# Fitting a helical minibinder to a Rhodococcus DUF664 protein

This site on a DUF664 domain-containing protein from Rhodococcus mixes aliphatic and aromatic side chains with charged groups and exposed loop backbone. A binder has to cover the greasy surface while compensating any polar groups it takes out of water.

Target sequence: MMVGSFDVGLADERTQLDAFVEEYRSDLEVVLDGLTEEQACRRLVPSATTLLGLVKHVTWMQRVWFEECIGGTSRLELGLVQSPEESFRLDAADTVSTVMESYRVACESARTLVN

The starting design, a 90-residue minibinder, meets the site mainly through helices 2 and 3.

Starting sequence: SRDKRRGLFQEFYEAAAEIMDRVMEDGSGDDRTLARLVIAEMSKVELKLIRRLRDDGDDDDDDEDVELLDSFESIWKAWDEFAQEFKRRR

In silico complex, binder last:
Amino acid sequence: MMVGSFDVGLADERTQLDAFVEEYRSDLEVVLDGLTEEQACRRLVPSATTLLGLVKHVTWMQRVWFEECIGGTSRLELGLVQSPEESFRLDAADTVSTVMESYRVACESARTLVN
Amino acid sequence: SRDKRRGLFQEFYEAAAEIMDRVMEDGSGDDRTLARLVIAEMSKVELKLIRRLRDDGDDDDDDEDVELLDSFESIWKAWDEFAQEFKRRR
Repeated sequence: MMVGSFDVGLADERTQLDAFVEEYRSDLEVVLDGLTEEQACRRLVPSATTLLGLVKHVTWMQRVWFEECIGGTSRLELGLVQSPEESFRLDAADTVSTVMESYRVACESARTLVN
Repeated sequence: SRDKRRGLFQEFYEAAAEIMDRVMEDGSGDDRTLARLVIAEMSKVELKLIRRLRDDGDDDDDDEDVELLDSFESIWKAWDEFAQEFKRRR
């Protein structure tokens, strides 16, 4: 009958994880607020990491773990770079606005795939 | 500050190791739950990193910032290797 308290515990864990995931997603959507493009694109280390690049990287992580791993579409087919190192790189057309929009789109895709 | 960096790094390693141990021990864990765990931890770490780096007007530890970011780069690579192993087992 009741798979009961064990299954409820798993459902509670999923609900708590979703709350944490959504809290972090909301915080990431605004984490660059107040920065100029120059500030967001400034290299912080020799590896070319930038604040904007960190958001690009978490966007790529969302797409890899949800669209590729769960959804089954390869990163090549998705048009994603192959490695985490490449995911930090800024293209000339990248802005805070375009990168954050990509983050929002990836979050929504992830939500759709896990429901 | 160096103690804070070691604390954040250690916290991330412990979380990643715990998740990897759960997957290796169970082998049959729910894929969607695993993906949620991974993205929650990575988002948390990246938020802390971005907030630290954007608001850190103290340049007292420039070399330590480089060391911190290099350590996280290794972790990000390990997570992608984990993602590829996860796909391989499907």

All structures and binding effects here come from a computational model, not from measurement.

## 1. I50→E and K87→I

Binder I50, on helix 2, rests against target V31 and L54, while K87, on helix 3, forms a salt bridge with target E68. Replacing both is predicted to weaken binding greatly. The mutant cannot be placed reliably, though burying a carboxylate and losing an ion pair are both plausible costs.

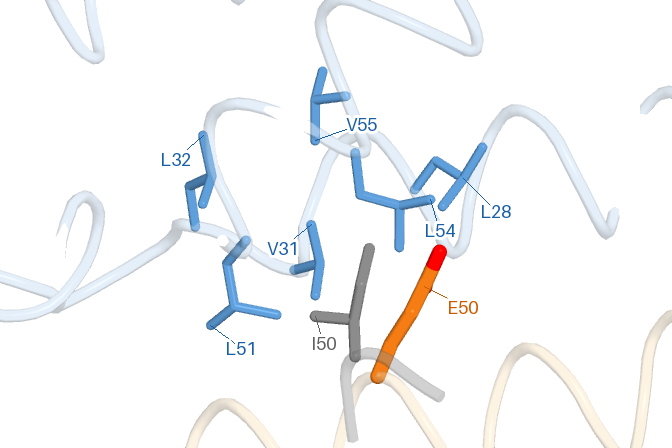
I50→E near target V31, L51 and L54, with the old side chain gray, the new one orange and target residues blue. Throughout, dashed lines are the polar contacts of just the one model drawn; only those that persist from model to model count as bonds in the text.

## 2. R36→V and R54→G

On helix 2, R36 pairs with target D18 and lies along R14, L17 and V114. Binder R54 touches target L35 and hydrogen-bonds to the backbone of V31 and D33. Predicted binding weakens sharply, and no trustworthy pose emerges. Neither replacement can make those polar bonds, which may anchor the helix.

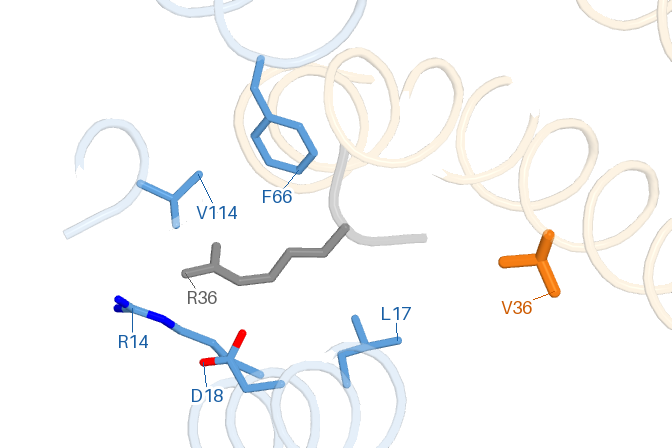
R36→V, laid onto the earlier design's pose, near target R14, L17 and D18.

## 3. D31→N and L37→A

Early in helix 2, D31 grazes target I70 and L37 touches target L17. The substitutions leave predicted binding essentially unchanged and are not kept. Both contacts survive, suggesting that neither the charge nor the leucine's bulk matters much.

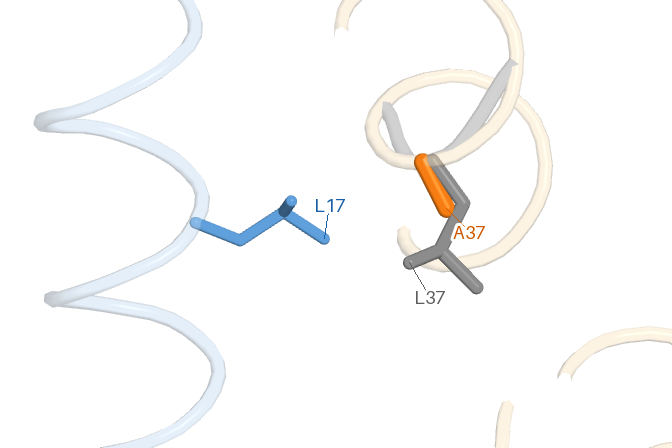
L37→A beside target L17.

## 4. E46→M and A83→I

Midway along helix 2, E46 hydrogen-bonds to target H57 and touches V58; A83, on helix 3, meets target W65. This mutant is predicted to weaken binding. Methionine shifts to target L54, and isoleucine adds target V64. The lost hydrogen bond is a likely cost, although isoleucine could share the blame.

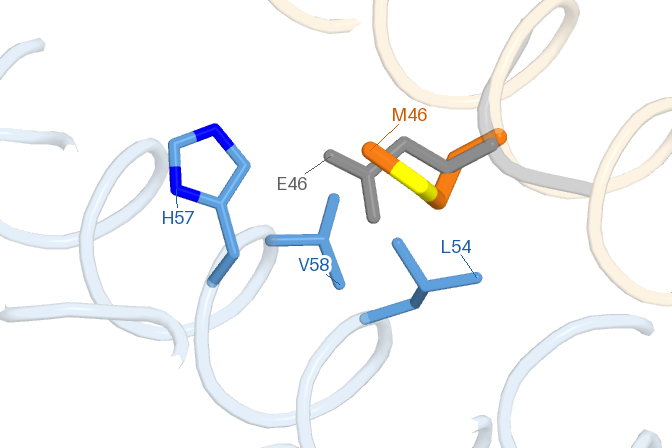
E46→M with target L54, H57 and V58.

## 5. E46→L and R54→N

Binder E46 bonds to target H57, and binder R54 to the backbone of target V31 and D33. Changing both weakens modelled binding. Leucine lies against target L54 and V58, and asparagine still touches target L35, but the hydrogen bonds disappear. Nonpolar contact apparently cannot replace them.

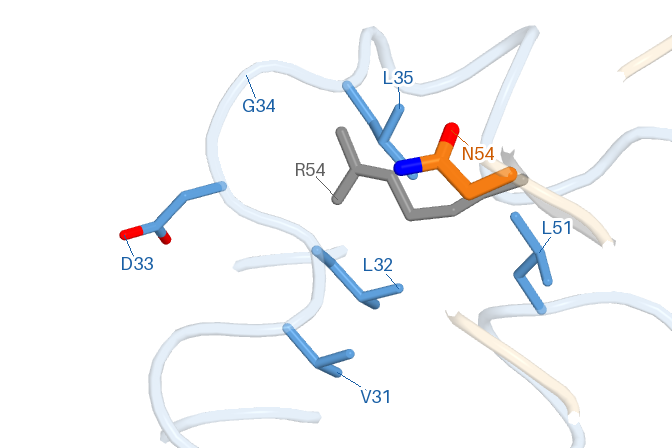
R54→N near target V31, D33 and L35.

## 6. L47→M

L47, on helix 2, nestles among target Y24, D27, L28 and V31. Methionine is predicted to weaken binding. It keeps the other neighbours but loses Y24, so branched leucine probably fits this hollow better than a flexible, unbranched chain.

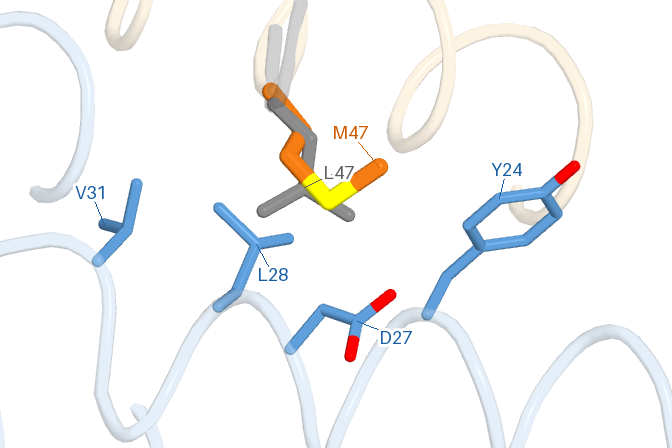
L47→M among target Y24, D27, L28 and V31.

## 7. L53→R and F86→V

L53, on helix 2, touches target L44, and F86, on helix 3, covers target W65 and C69. Together the substitutions are predicted to weaken binding severely. Arginine still reaches L44, but valine finds no lasting partner. Charge beside a leucine and the missing aromatic ring could both contribute.

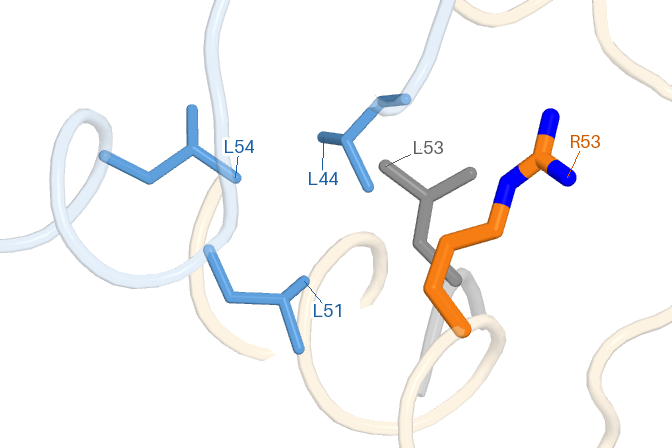
L53→R near target L44, L51 and L54.

## 8. I50→W

Binder I50 sits against target V31 and L54. With tryptophan, computed binding is far weaker. The indole also reaches target L32 and L51, but farther along the helix binder R36 and I39 lose contacts. An oversized ring may be levering the helix out of position.

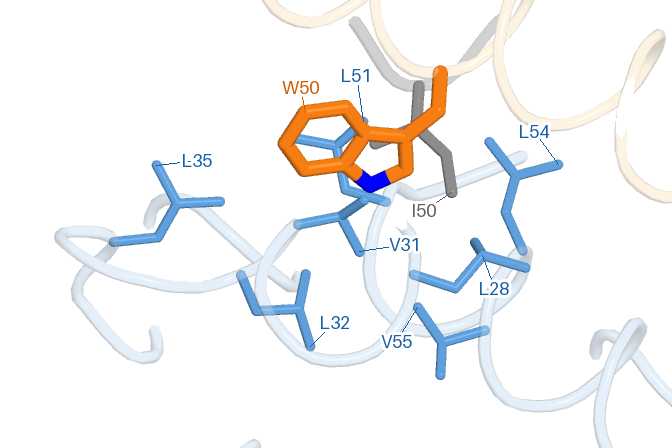
I50→W among target V31, L32, L51 and L54.

## 9. D80→K

D80, on helix 3, pairs with target R75 and touches W60 and P84. Reversing its charge is predicted to weaken binding. Lysine retains only P84, and the likely penalty is trading a salt bridge for a positive charge near R75.

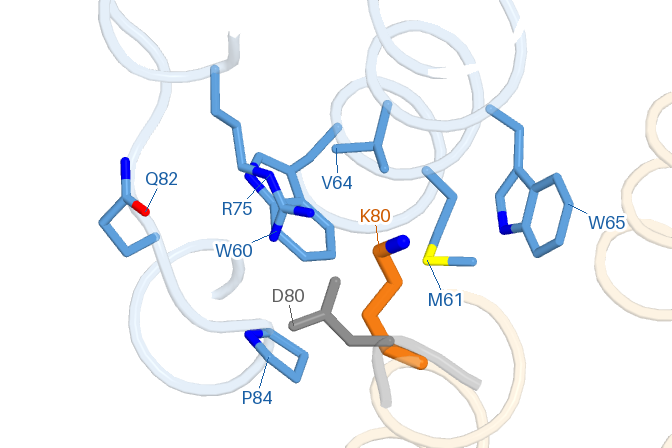
D80→K near target W60, R75 and P84.

## 10. A35→W and R36→A

A35, on helix 2, faces target F66 and I70, while its neighbour R36 pairs with target D18. The model predicts weaker binding. Tryptophan adds target W65 and C69, but alanine keeps only target L17, and binder F86 loses W65. Crowding, the missing salt bridge or both may be responsible.

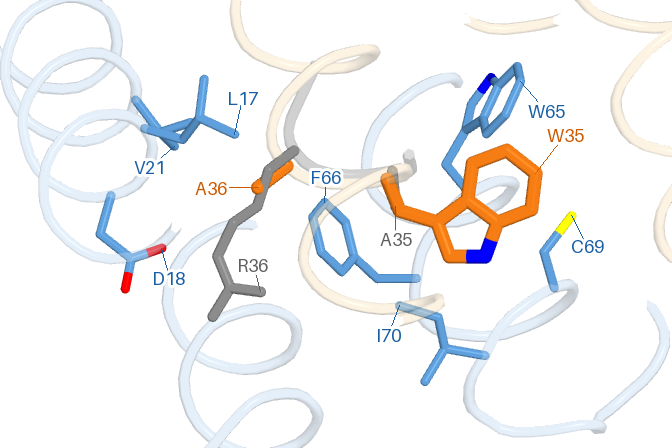
A35→W and R36→A near target L17, D18, W65 and F66.

## 11. S43→L and W76→A

S43, on helix 2, touches target Y24; W76, on helix 3, spans target L54, H57 and F88. The pair is predicted to strengthen binding, and this mutant replaces the start as the best design so far. Leucine keeps Y24 and adds target V58, while alanine retains F88. Elsewhere, binder T33 gains a hydrogen bond to target R14. Leucine may fill a nonpolar gap, or removing the indole may let the helices settle; their effects cannot be separated.

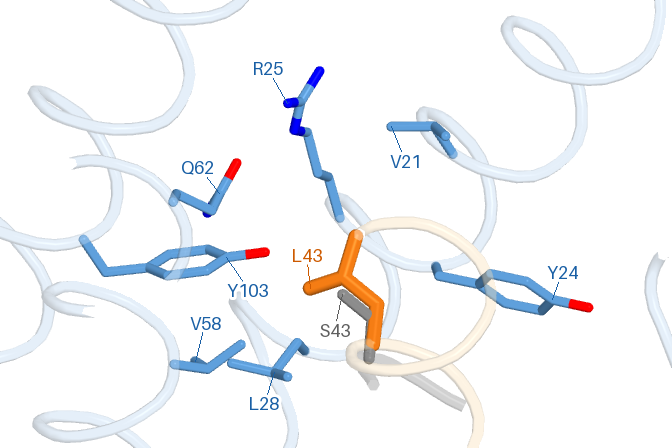
S43→L near target Y24, L28 and V58.

## 12. A35→V and G57→V

Binder A35 contacts target F66 and I70, whereas G57, at the far end of helix 2, has no consistent partner. Predicted binding strengthens, and both valines are carried forward. Binder V35 keeps the same neighbours, while V57 reaches target Q39 and L51 and makes a backbone hydrogen bond with R42. The longer interface is an attractive explanation, but a snugger fit at position 35 could also contribute.

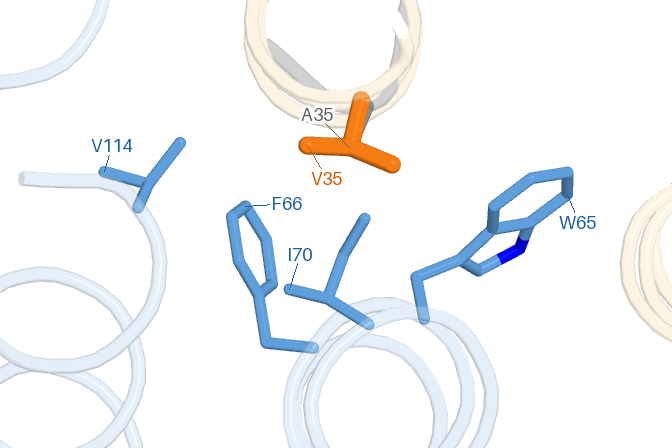
A35→V beside target W65, F66 and I70.

## 13. F86→N

In the best design so far, F86 lies over target W65, C69 and I70. Asparagine is predicted to weaken binding. It makes no persistent contact, presumably being too short and polar for this patch.

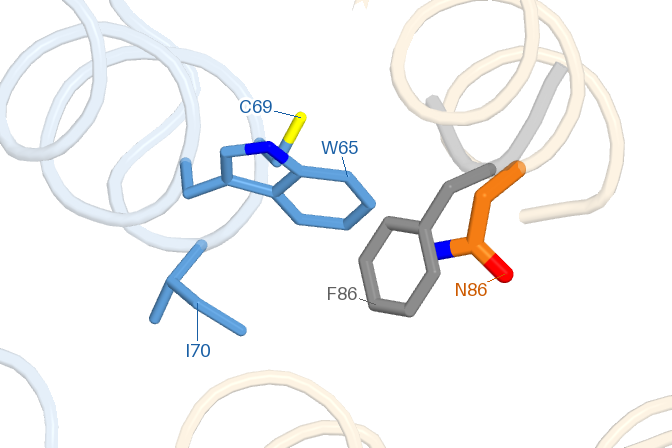
F86→N near target W65, C69 and I70.

## 14. F86→R

The same ring over target W65, C69 and I70 now becomes arginine. Modelled binding weakens here too. Arginine can stack on tryptophan, but this one never settles against the target, suggesting that length cannot stand in for a hydrophobic ring.

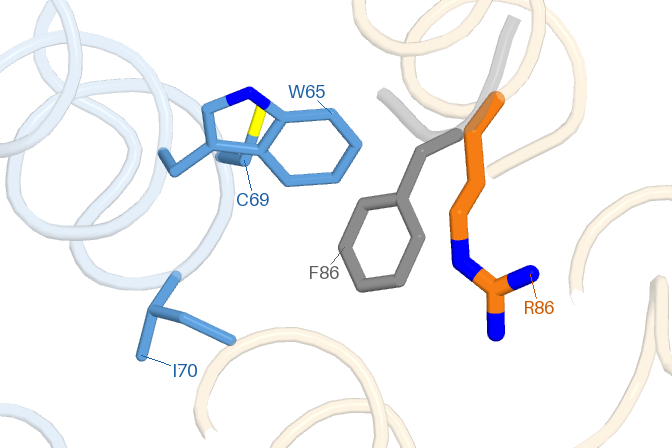
F86→R near target W65, C69 and I70.

## 15. A40→K

A40, on helix 2, only brushes target V21 and Y24. Lysine is predicted to strengthen binding and is kept. It stretches along target L17, F20 and Y24, and binder E46 recovers its hydrogen bond to target H57. The lysine forms no salt bridge, so the benefit probably comes from its methylenes covering nonpolar surface, perhaps helped by a cation–π interaction.

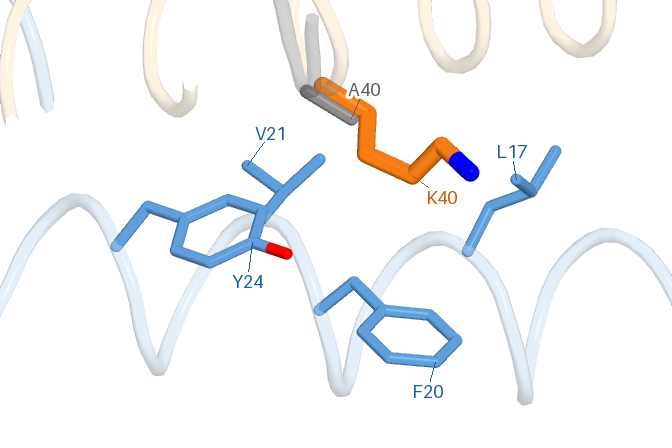
A40→K beside target L17, F20, V21 and Y24.

## 16. E46→W

Binder E46 holds that bond to target H57 and touches V58. Tryptophan weakens predicted binding. It spreads across target L54, H57, V58, M61 and F88, but the hydrogen bond goes, and binder F72 loses target L54 and H57. As with methionine and leucine here, nonpolar bulk seems a poor exchange for a polar bond.

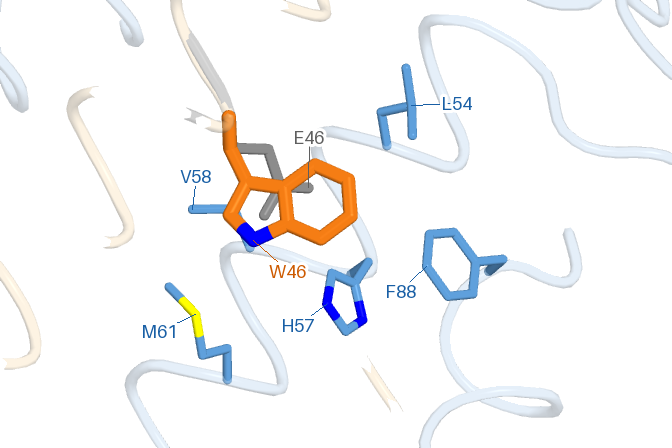
E46→W among target L54, H57, V58, M61 and F88.

## What this target wants from a binder

The best design overall is mutant 15, which carries A35→V, A40→K, S43→L, G57→V and W76→A and is predicted to bind far more strongly than the start.

Final sequence: SRDKRRGLFQEFYEAAAEIMDRVMEDGSGDDRTLVRLVIKEMLKVELKLIRRLRDDVDDDDDDEDVELLDSFESIAKAWDEFAQEFKRRR

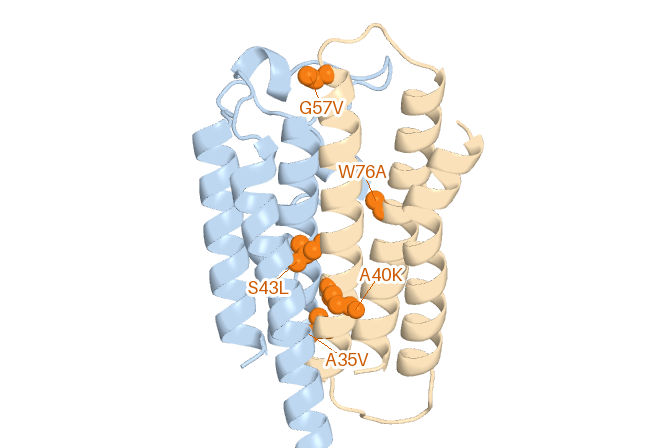
The final complex, with the target pale blue, the binder pale orange and side chains that differ from the start as orange spheres.

The predictions favor a helix 2 lined with medium-sized aliphatic side chains: V35, I39, L43, L47, I50, L53 and V57. Single substitutions support leucine at 47, isoleucine at 50 and a long lysine at 40. On helix 3, they favor phenylalanine at 86, over target W65 and C69. Binder L43 and A76 are supported only as a pair, as are V35 and V57.

The predictions also favor matched polar partners: binder E46 with target H57, and binder D80 with target R75. The arginines at 36 and 54, which hold target D18 and the backbone of V31 and D33 respectively, look worth keeping, although neither is changed alone.

The changes to avoid are those that break these pairings, strip the ring from position 86, or put tryptophan at 46 or 50, where touching more of the target still gives weaker predicted binding. Charge at binder positions 50 and 53 also looks risky, though that evidence comes only from double mutants.